# Reading a nanobody interface on a bacterial esterase

The target is an esterase from a Synergistaceae bacterium, possibly one domain of a larger protein. The site spans helices and loops, mixing aromatic and aliphatic side chains with several arginines.

Target sequence: MILNIHGFRSCGDNAKAAFLRDLFPEVQIVSPTLPLAPHKALEVLESEIERCGKPLEMIVGSSLGGFYAYVLCCRYRVPAVLLNPAVVPFVHLAEAVGPVENACTGEPGTWTAEDCLALKDLFCETAYRAEGTLVHVFLTADDEVLEPRLTRAFFRFHGRLVELPWGTHRFEGLDRLSAEIRSIYDKAAGKTIRQDELGG

Starting binder, a 116-residue nanobody: QVQLQESGGGLVQAGGSLRLSCAASGNLSSFSVAGWYRQAPGKEREFVAGIILGVTSYADSVKGRFTISRDNAKNTVYLQMNSLKPEDTAVYYCAAVDVDTNNDYWGQGTQVTVSS

Modelled complex:
Amino acid sequence: MILNIHGFRSCGDNAKAAFLRDLFPEVQIVSPTLPLAPHKALEVLESEIERCGKPLEMIVGSSLGGFYAYVLCCRYRVPAVLLNPAVVPFVHLAEAVGPVENACTGEPGTWTAEDCLALKDLFCETAYRAEGTLVHVFLTADDEVLEPRLTRAFFRFHGRLVELPWGTHRFEGLDRLSAEIRSIYDKAAGKTIRQDELGG
Amino acid sequence: QVQLQESGGGLVQAGGSLRLSCAASGNLSSFSVAGWYRQAPGKEREFVAGIILGVTSYADSVKGRFTISRDNAKNTVYLQMNSLKPEDTAVYYCAAVDVDTNNDYWGQGTQVTVSS
């Protein structure tokens, strides 16, 4: 299975989930809608992983969902594709403390200081700890929401990073990455073929 | 030209403490992302501790025993190592990334040896 993780105030039914279903028609794509509270969001994500009955082979996450994808990469040791990820979401979302509305459903909620502290705790537990060969970061140079300089710096020694010239924060033109994302998945799901069995 | 220089390594008995320092020389304009790594003989280099925008993270093997900190006025990053174990024996490297230039810097390394 592939797990898709949406960003702040979004939902599981999103353009990235649709893209993944089109690219991987043979693979189960799981894209849950997450609660606001970070520990509850992780509980939902881990429940989906355990409930699926198929191995988790790749995690895809955008913005705040990229942060969660990184955390789960640490815990499950599977490839993660991070699209314009938030590195320190507890800094970025501190200004959002207060009433919020889900942009997909219109549902009201509250983003709290305790939620920011939960993100900071998760950062402290997992930052720098994912195996760098499993972490695939894709940035758009024109991201108007998240500063790409900090993201490039954080992943310098802790991931593989590709920067595209345009796409905004929403990562427009994601189809430019179809072959690379397919390759990441195929390597994770593929079996090693031994050549030394020809006799030696 | 920026250089990182580690100091404070040496030989210490198990249960002891050391404080490593990593001082930057030259014109480092932004020093927001830094970390400590270590390499034991015959092993790959591994993450020990990191700091980004004042927020810290640690490898499981050192959590609760090691503390990373930064002194902005001295342009120096520290690693306080307490309750040292023989397994902590390694060359310790300081690394930093300048977020404005995207240049990375590594120190030369300092040997830490913990005797039983």

Numbering is sequential along each chain, not by an antibody scheme. All structures, and all judgments of whether binding rises, falls or holds, are computed rather than measured.

Initially, the binder's CDR1 and CDR2 loops meet a hydrophobic patch around target Phe123, Leu150, Ala153 and Phe154. CDR3 faces target Arg149, Arg152, Arg156 and Phe157, while binder framework residues Tyr37 and Phe47 touch target His158. Each mutant is compared with the parent, the best design so far.

## Ser57Ala + Ala59Glu + Asp98Ser

Problem: What follows from two CDR2 replacements and removing a CDR3 acid?

Solution: The mutant is predicted to bind more tightly and becomes the parent. Ser57 hydrogen-bonded to the backbone of target Cys124 and Ala127; alanine instead rests against target Tyr128, a plausible nonpolar fit. Position 59 still only grazes target Arg129, and 98 makes no lasting contact. No single replacement can be credited.

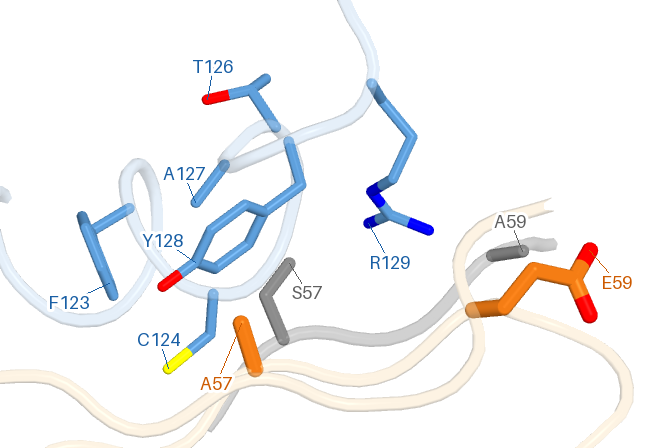
Ser57Ala and Ala59Glu near target Tyr128 and Arg129, with old side chains gray, new ones orange and target residues blue. Each close-up shows one of several predicted models, with close polar atoms joined by dashes; the discussion ignores those that don't recur across predictions.

## Val33Met + Ala57Leu + Asp104Val

Problem: How do larger side chains in CDR1 and CDR2 fare alongside a nonpolar CDR3 replacement?

Solution: Predicted binding is much weaker. Met33 keeps valine's partners, and Leu57 moves from target Tyr128 to Phe123 and Ala127. Val104 cannot form aspartate's salt bridge with target Arg156, and binder Tyr37 loses target His158; either loss could matter.

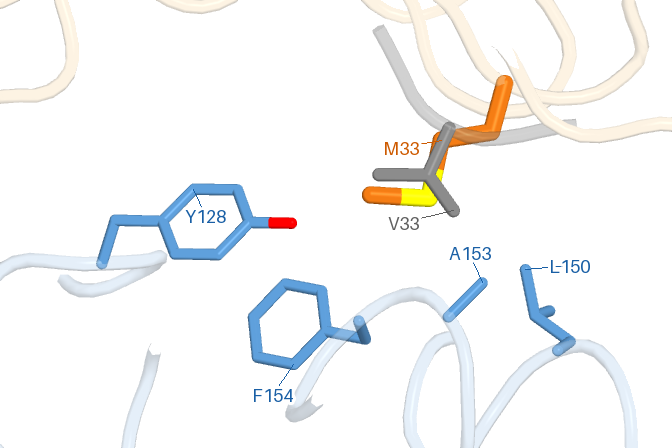
Val33Met beside target Ala153 and Phe154.

## Ser32Gly + Glu59Asp + Asp104Asn

Problem: What if positions 32 and 59 shrink while 104 loses its charge?

Solution: This mutant is predicted to bind far worse. Positions 32 and 59 give up only marginal contacts. Asn104 still touches target Arg156 but loses the salt bridge and target Phe157, making it the likeliest cause.

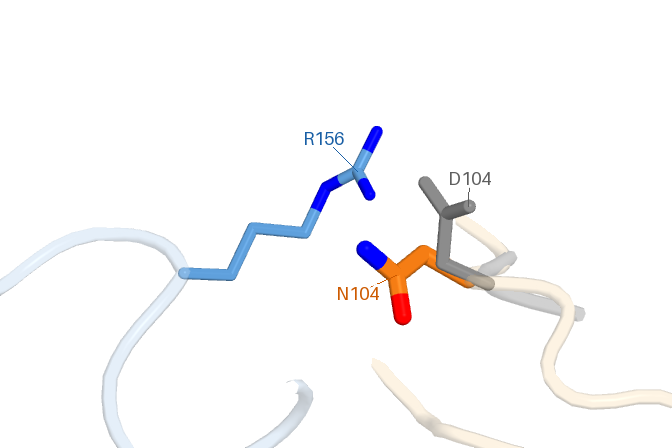
Asp104Asn near target Arg156, with the parent overlaid on the mutant's pose.

## Phe31Leu + Ala34Ile + Asn103Gly

Problem: What happens when three CDR1 and CDR3 residues without steady target contacts change?

Solution: The mutant is predicted to bind better, and these replacements are carried forward. Leu31 just brushes target Leu150, while Ile34 and Gly103 make no steady contact. Contacts do not explain the gain; altered loop shape is one possibility.

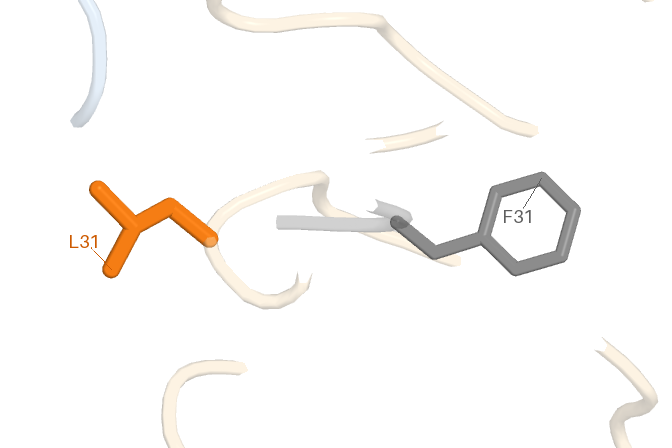
Phe31Leu in overlaid poses, with no target residue close enough to draw.

## Ile34Thr + Glu59Ala + Asn102Asp

Problem: How does an acid facing target Arg152 fare, with two peripheral replacements?

Solution: Predicted binding is about unchanged, so the parent stays. Asp102 trades asparagine's hydrogen bond to that arginine for a salt bridge, while Thr34 and Ala59 make little or no contact. An exposed ion pair may offer little over a hydrogen bond.

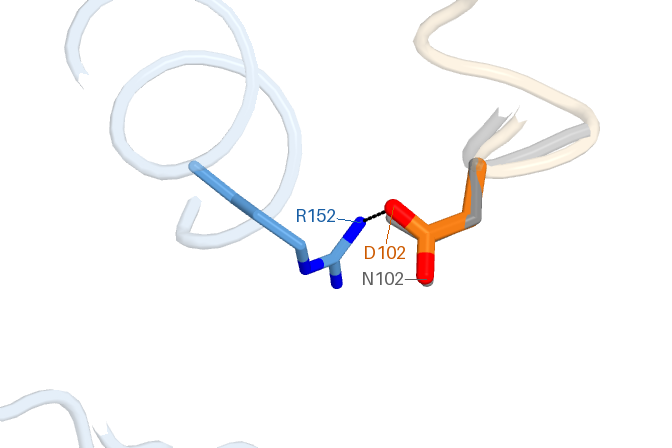
Asn102Asp beside target Arg152.

## Val33Phe + Val99Glu + Asn102Asp

Problem: What does an aromatic ring in CDR1 do alongside two new CDR3 acids?

Solution: The mutant is predicted to bind much more weakly. Phe33 leaves target Ala153 and Phe154 for Tyr128 and Phe157, and Glu99 loses valine's packing on target Arg149 and Leu150. Framework contacts with target His158 also recede. Asp102 again pairs with target Arg152, so the valine replacements are the stronger suspects.

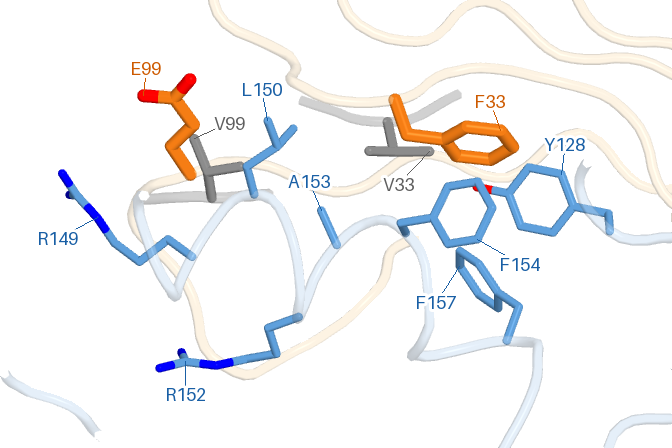
Val33Phe and Val99Glu among target Tyr128, Arg149, Leu150 and Phe157.

## Val99Trp + Asn102Tyr + Asp104Gln

Problem: What comes of two aromatics and an amide in CDR3?

Solution: Predicted binding is far worse, and no reliable pose emerges. The parent uses these positions against target Arg149, Arg152 and Arg156. Added bulk and lost charge may both disturb that arrangement.

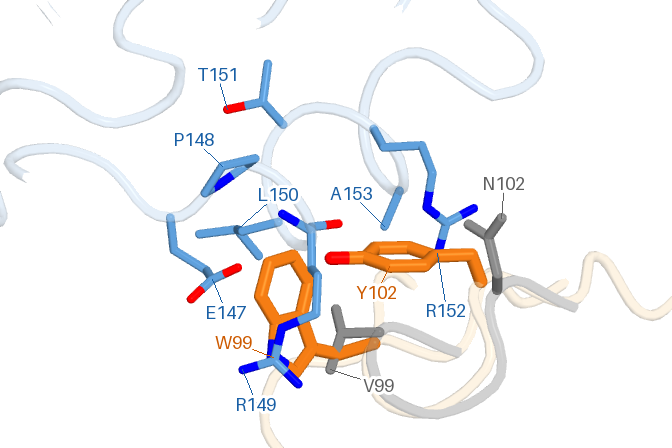
Val99Trp and Asn102Tyr overlaid on the parent's pose near target Arg149, Leu150 and Arg152.

## Val33Ile + Ile52Phe + Asp104Val

Problem: What if two residues on the hydrophobic patch grow while 104 turns nonpolar?

Solution: The mutant is predicted to bind far more weakly, with its placement uncertain. Parent Val33 and Ile52 both touch target Phe154, so enlarging them could crowd it. Val104 also removes the charge facing target Arg156.

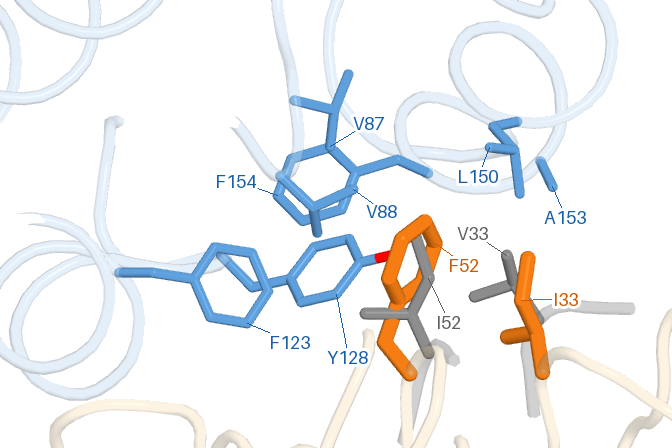
Ile52Phe and Val33Ile near target Phe123, Leu150 and Phe154.

## Ser98Asp + Thr101Asp + Asp104Glu

Problem: How does a more acidic CDR3 fare against the target's arginines?

Solution: It is predicted to bind much worse. Asp98 and Asp101 find no steady partner. Glu104 keeps the salt bridge to target Arg156, but binder Phe47 loses target His158. Charge alone seems insufficient; the longer side chain or repulsion within the loop may interfere.

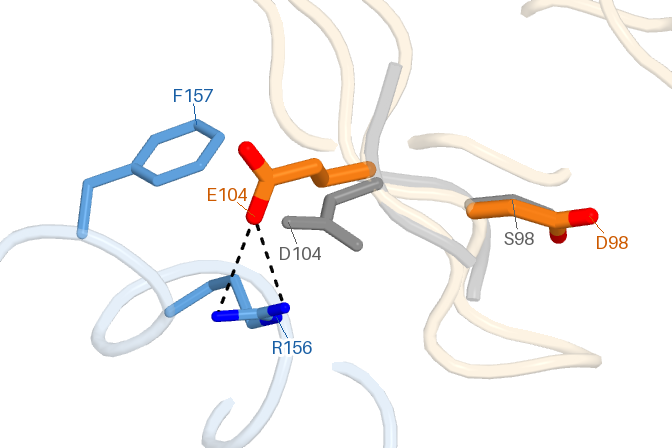
Asp104Glu and Ser98Asp, with target Arg156 and Phe157.

## Leu53Trp + Thr56Arg + Val97Arg

Problem: What do a tryptophan and two arginines do in CDR2 and CDR3?

Solution: Predicted binding falls sharply, with no dependable pose. Leu53 lay against target Leu150, and Thr56 was peripheral. Val97 nestled among target Ala153, Arg156 and Phe157, where arginine would plausibly bring crowding and repulsion.

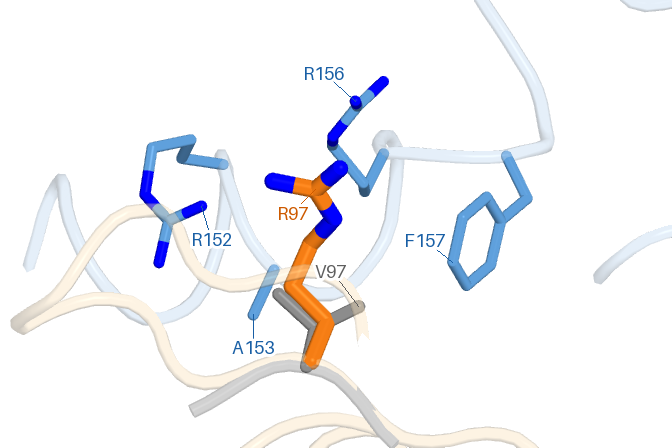
Val97Arg overlaid on the parent's pose near target Ala153, Arg156 and Phe157.

## Leu31Phe + Val33Ile + Asp104Gln

Problem: What follows from enlarging two CDR1 residues and neutralizing 104?

Solution: This mutant is predicted to bind far worse. Phe31 makes no steady contact, while Ile33 adds target Leu150. Gln104 offers target Arg156 a hydrogen bond in place of a salt bridge, and both framework partners leave target His158. These losses may outweigh the added packing.

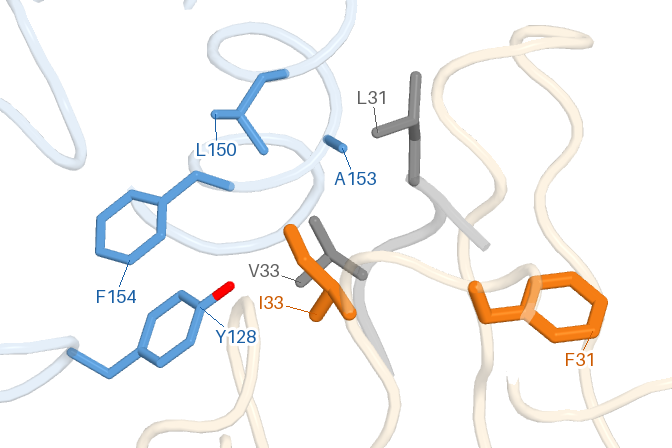
Val33Ile and Leu31Phe, with target Leu150, Ala153 and Phe154.

## Ile52Leu + Leu53Glu + Tyr58Phe

Problem: How does CDR2 respond to two conservative replacements and an acid?

Solution: Much weaker binding is predicted. Leu52 exchanges target Leu150 for Val88, and Glu53 only skims Leu150, a hydrophobic surface ill suited to a carboxylate. Position 58 stays marginal. Lost cover over target Leu150 is a likely explanation.

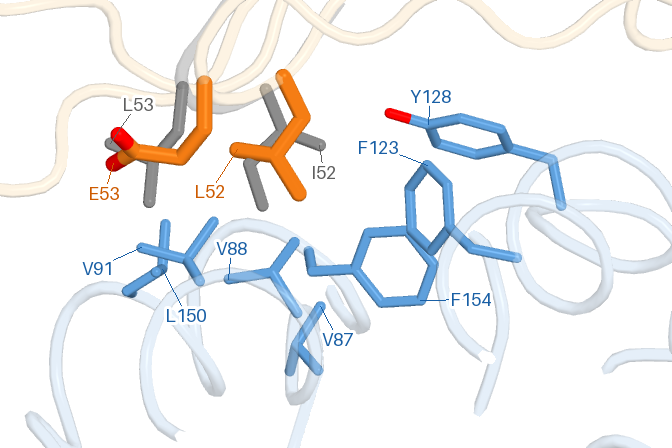
Ile52Leu and Leu53Glu near target Val88, Phe123 and Leu150.

## Ala57Tyr + Tyr58Arg + Ser98Ile

Problem: What happens with a ring at 57, a positive charge at 58 and isoleucine at 98?

Solution: The mutant is predicted to bind worse. Tyr57 leaves target Tyr128 for Phe123, Ala127 and Phe154, while Arg58 and Ile98 contribute little contact. Binder Tyr37 loses target His158, suggesting that the added bulk shifts the nanobody.

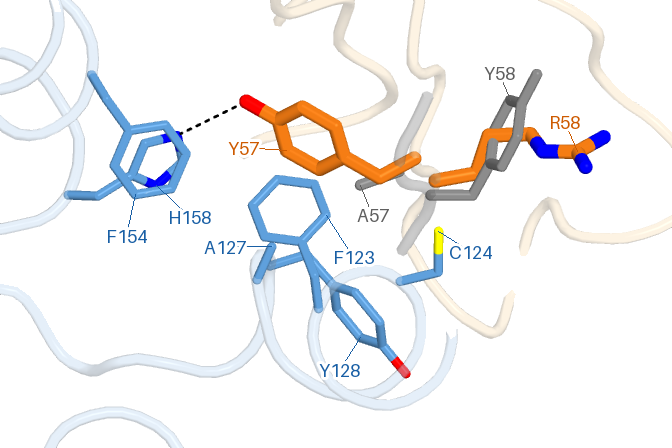
Ala57Tyr and Tyr58Arg near target Phe123, Ala127 and Tyr128.

## Thr56Ser + Val97Ala + Asn102Asp

Problem: What if positions 56 and 97 shrink while 102 becomes acidic?

Solution: Predicted binding is far weaker, although Asp102 pairs with both target Arg152 and Arg156. Ser56 remains peripheral. Ala97 keeps valine's neighbors but presumably fills the space less well, and binder Phe47 loses target His158.

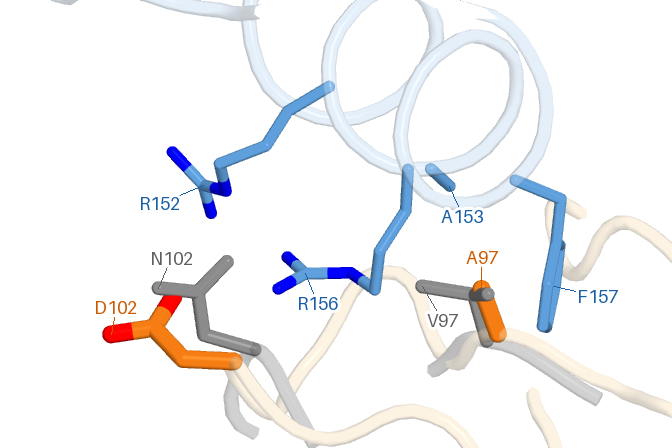
Val97Ala and Asn102Asp beside target Arg152, Arg156 and Phe157.

## Ala57Ser + Ser98Asp + Asp104Leu

Problem: What comes of restoring two starting residues and placing leucine at 104?

Solution: The mutant is predicted to bind more weakly. Ser57 leaves target Tyr128 and hydrogen-bonds to the target Cys124 backbone again; Asp98 has no partner. Leu104 keeps the packing on target Arg156 and Phe157, perhaps softening the loss of the salt bridge. Framework contacts with target His158 disappear.

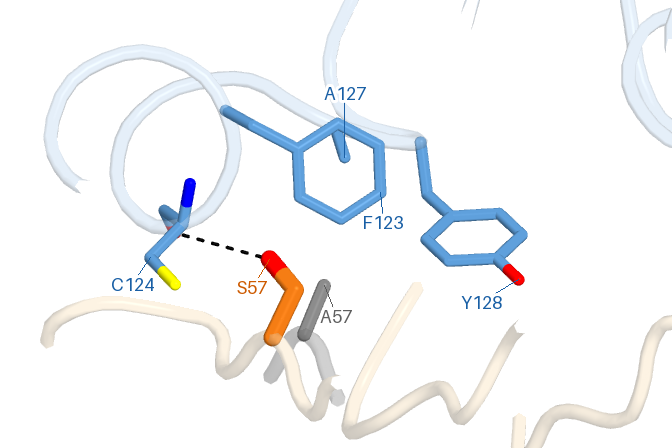
Ala57Ser near target Cys124 and Tyr128.

## Tyr58Met + Val97Ala + Asn102His

Problem: How does a smaller residue at 97 fare with methionine at 58 and histidine at 102?

Solution: It is predicted to bind much worse. Met58 is marginal, and His102 loses the hydrogen bond to target Arg152 while gaining a backbone one with target Arg156. Ala97 no longer reaches that second arginine, again suggesting that alanine is too small.

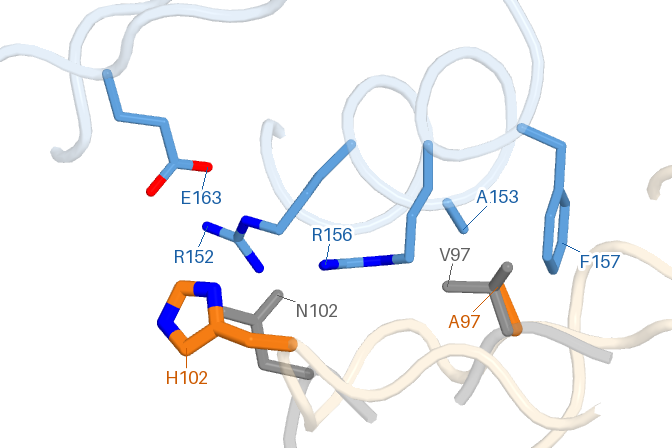
Val97Ala and Asn102His near target Arg152, Arg156 and Phe157.

## Leu53Ser + Val99Gln + Asn102Asp

Problem: What if three CDR2 and CDR3 contact residues become more polar?

Solution: Predicted binding drops greatly. Ser53 and Gln99 both lose their packing on target Leu150, and binder Asp100 loses its salt bridge to target Arg149. New polar contacts, from Gln99 to target Arg149 and Asp102 to target Arg152, apparently cannot compensate.

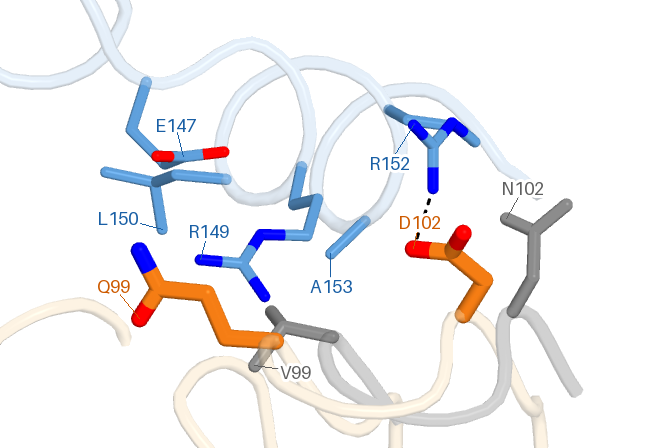
Val99Gln and Asn102Asp near target Arg149, Leu150 and Arg152.

## Leu53Pro + Ala95Glu + Asn102Lys

Problem: What do a CDR2 proline and two CDR3 charges do?

Solution: The mutant is predicted to bind far worse and has no trustworthy pose. Proline could distort the loop covering target Leu150, Glu95 puts charge near target Phe157, and Lys102 might repel target Arg152.

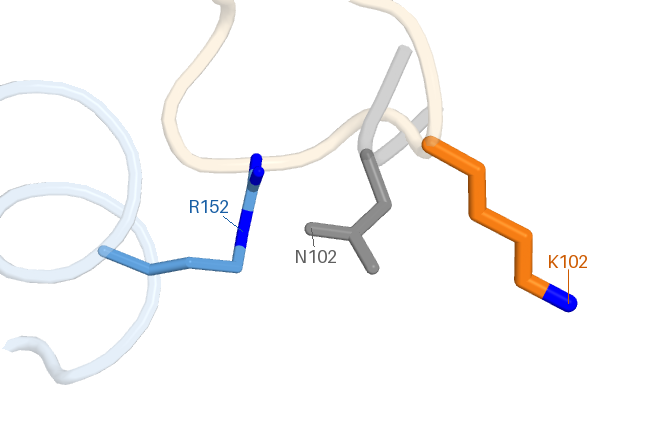
Asn102Lys overlaid on the parent's pose beside target Arg152.

## What the target asks of a binder

The best design carries Phe31Leu + Ala34Ile + Ser57Ala + Ala59Glu + Asp98Ser + Asn103Gly. It has a confidently modelled interface and is predicted to bind far more tightly than the starting nanobody.

Final sequence: QVQLQESGGGLVQAGGSLRLSCAASGNLSSLSVIGWYRQAPGKEREFVAGIILGVTAYEDSVKGRFTISRDNAKNTVYLQMNSLKPEDTAVYYCAAVSVDTNGDYWGQGTQVTVSS

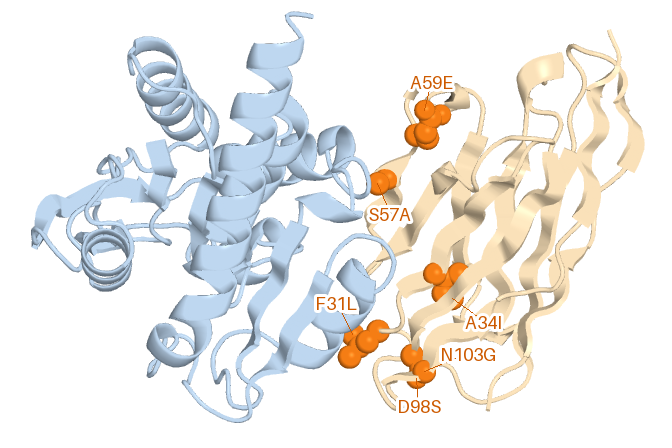
The final complex, with the target pale blue, the binder pale orange and side chains that differ from the start as orange spheres.

Because replacements always came in groups, preferences at single positions are inferences. The predictions favor medium-sized aliphatic binder residues: Val33, Ile52, Leu53, Val55 and Val99 over the hydrophobic patch, and Val97 against target Ala153, Arg156 and Phe157. A small Ala57 suits target Tyr128.

They also favor acids placed to meet target arginines: binder Asp60 at Arg129, Asp100 at Arg149 and especially Asp104 at Arg156, since every mutant replacing Asp104 is predicted to bind worse. Binder position 102 appears to accept asparagine or aspartate. In the framework, Tyr37 and Phe47 should stay against target His158, and Trp106 against target Phe157.

The predictions argue against bulky or polar replacements on the hydrophobic patch, shrinking Val97, unpartnered CDR3 acids, and positive charges facing the target's arginines.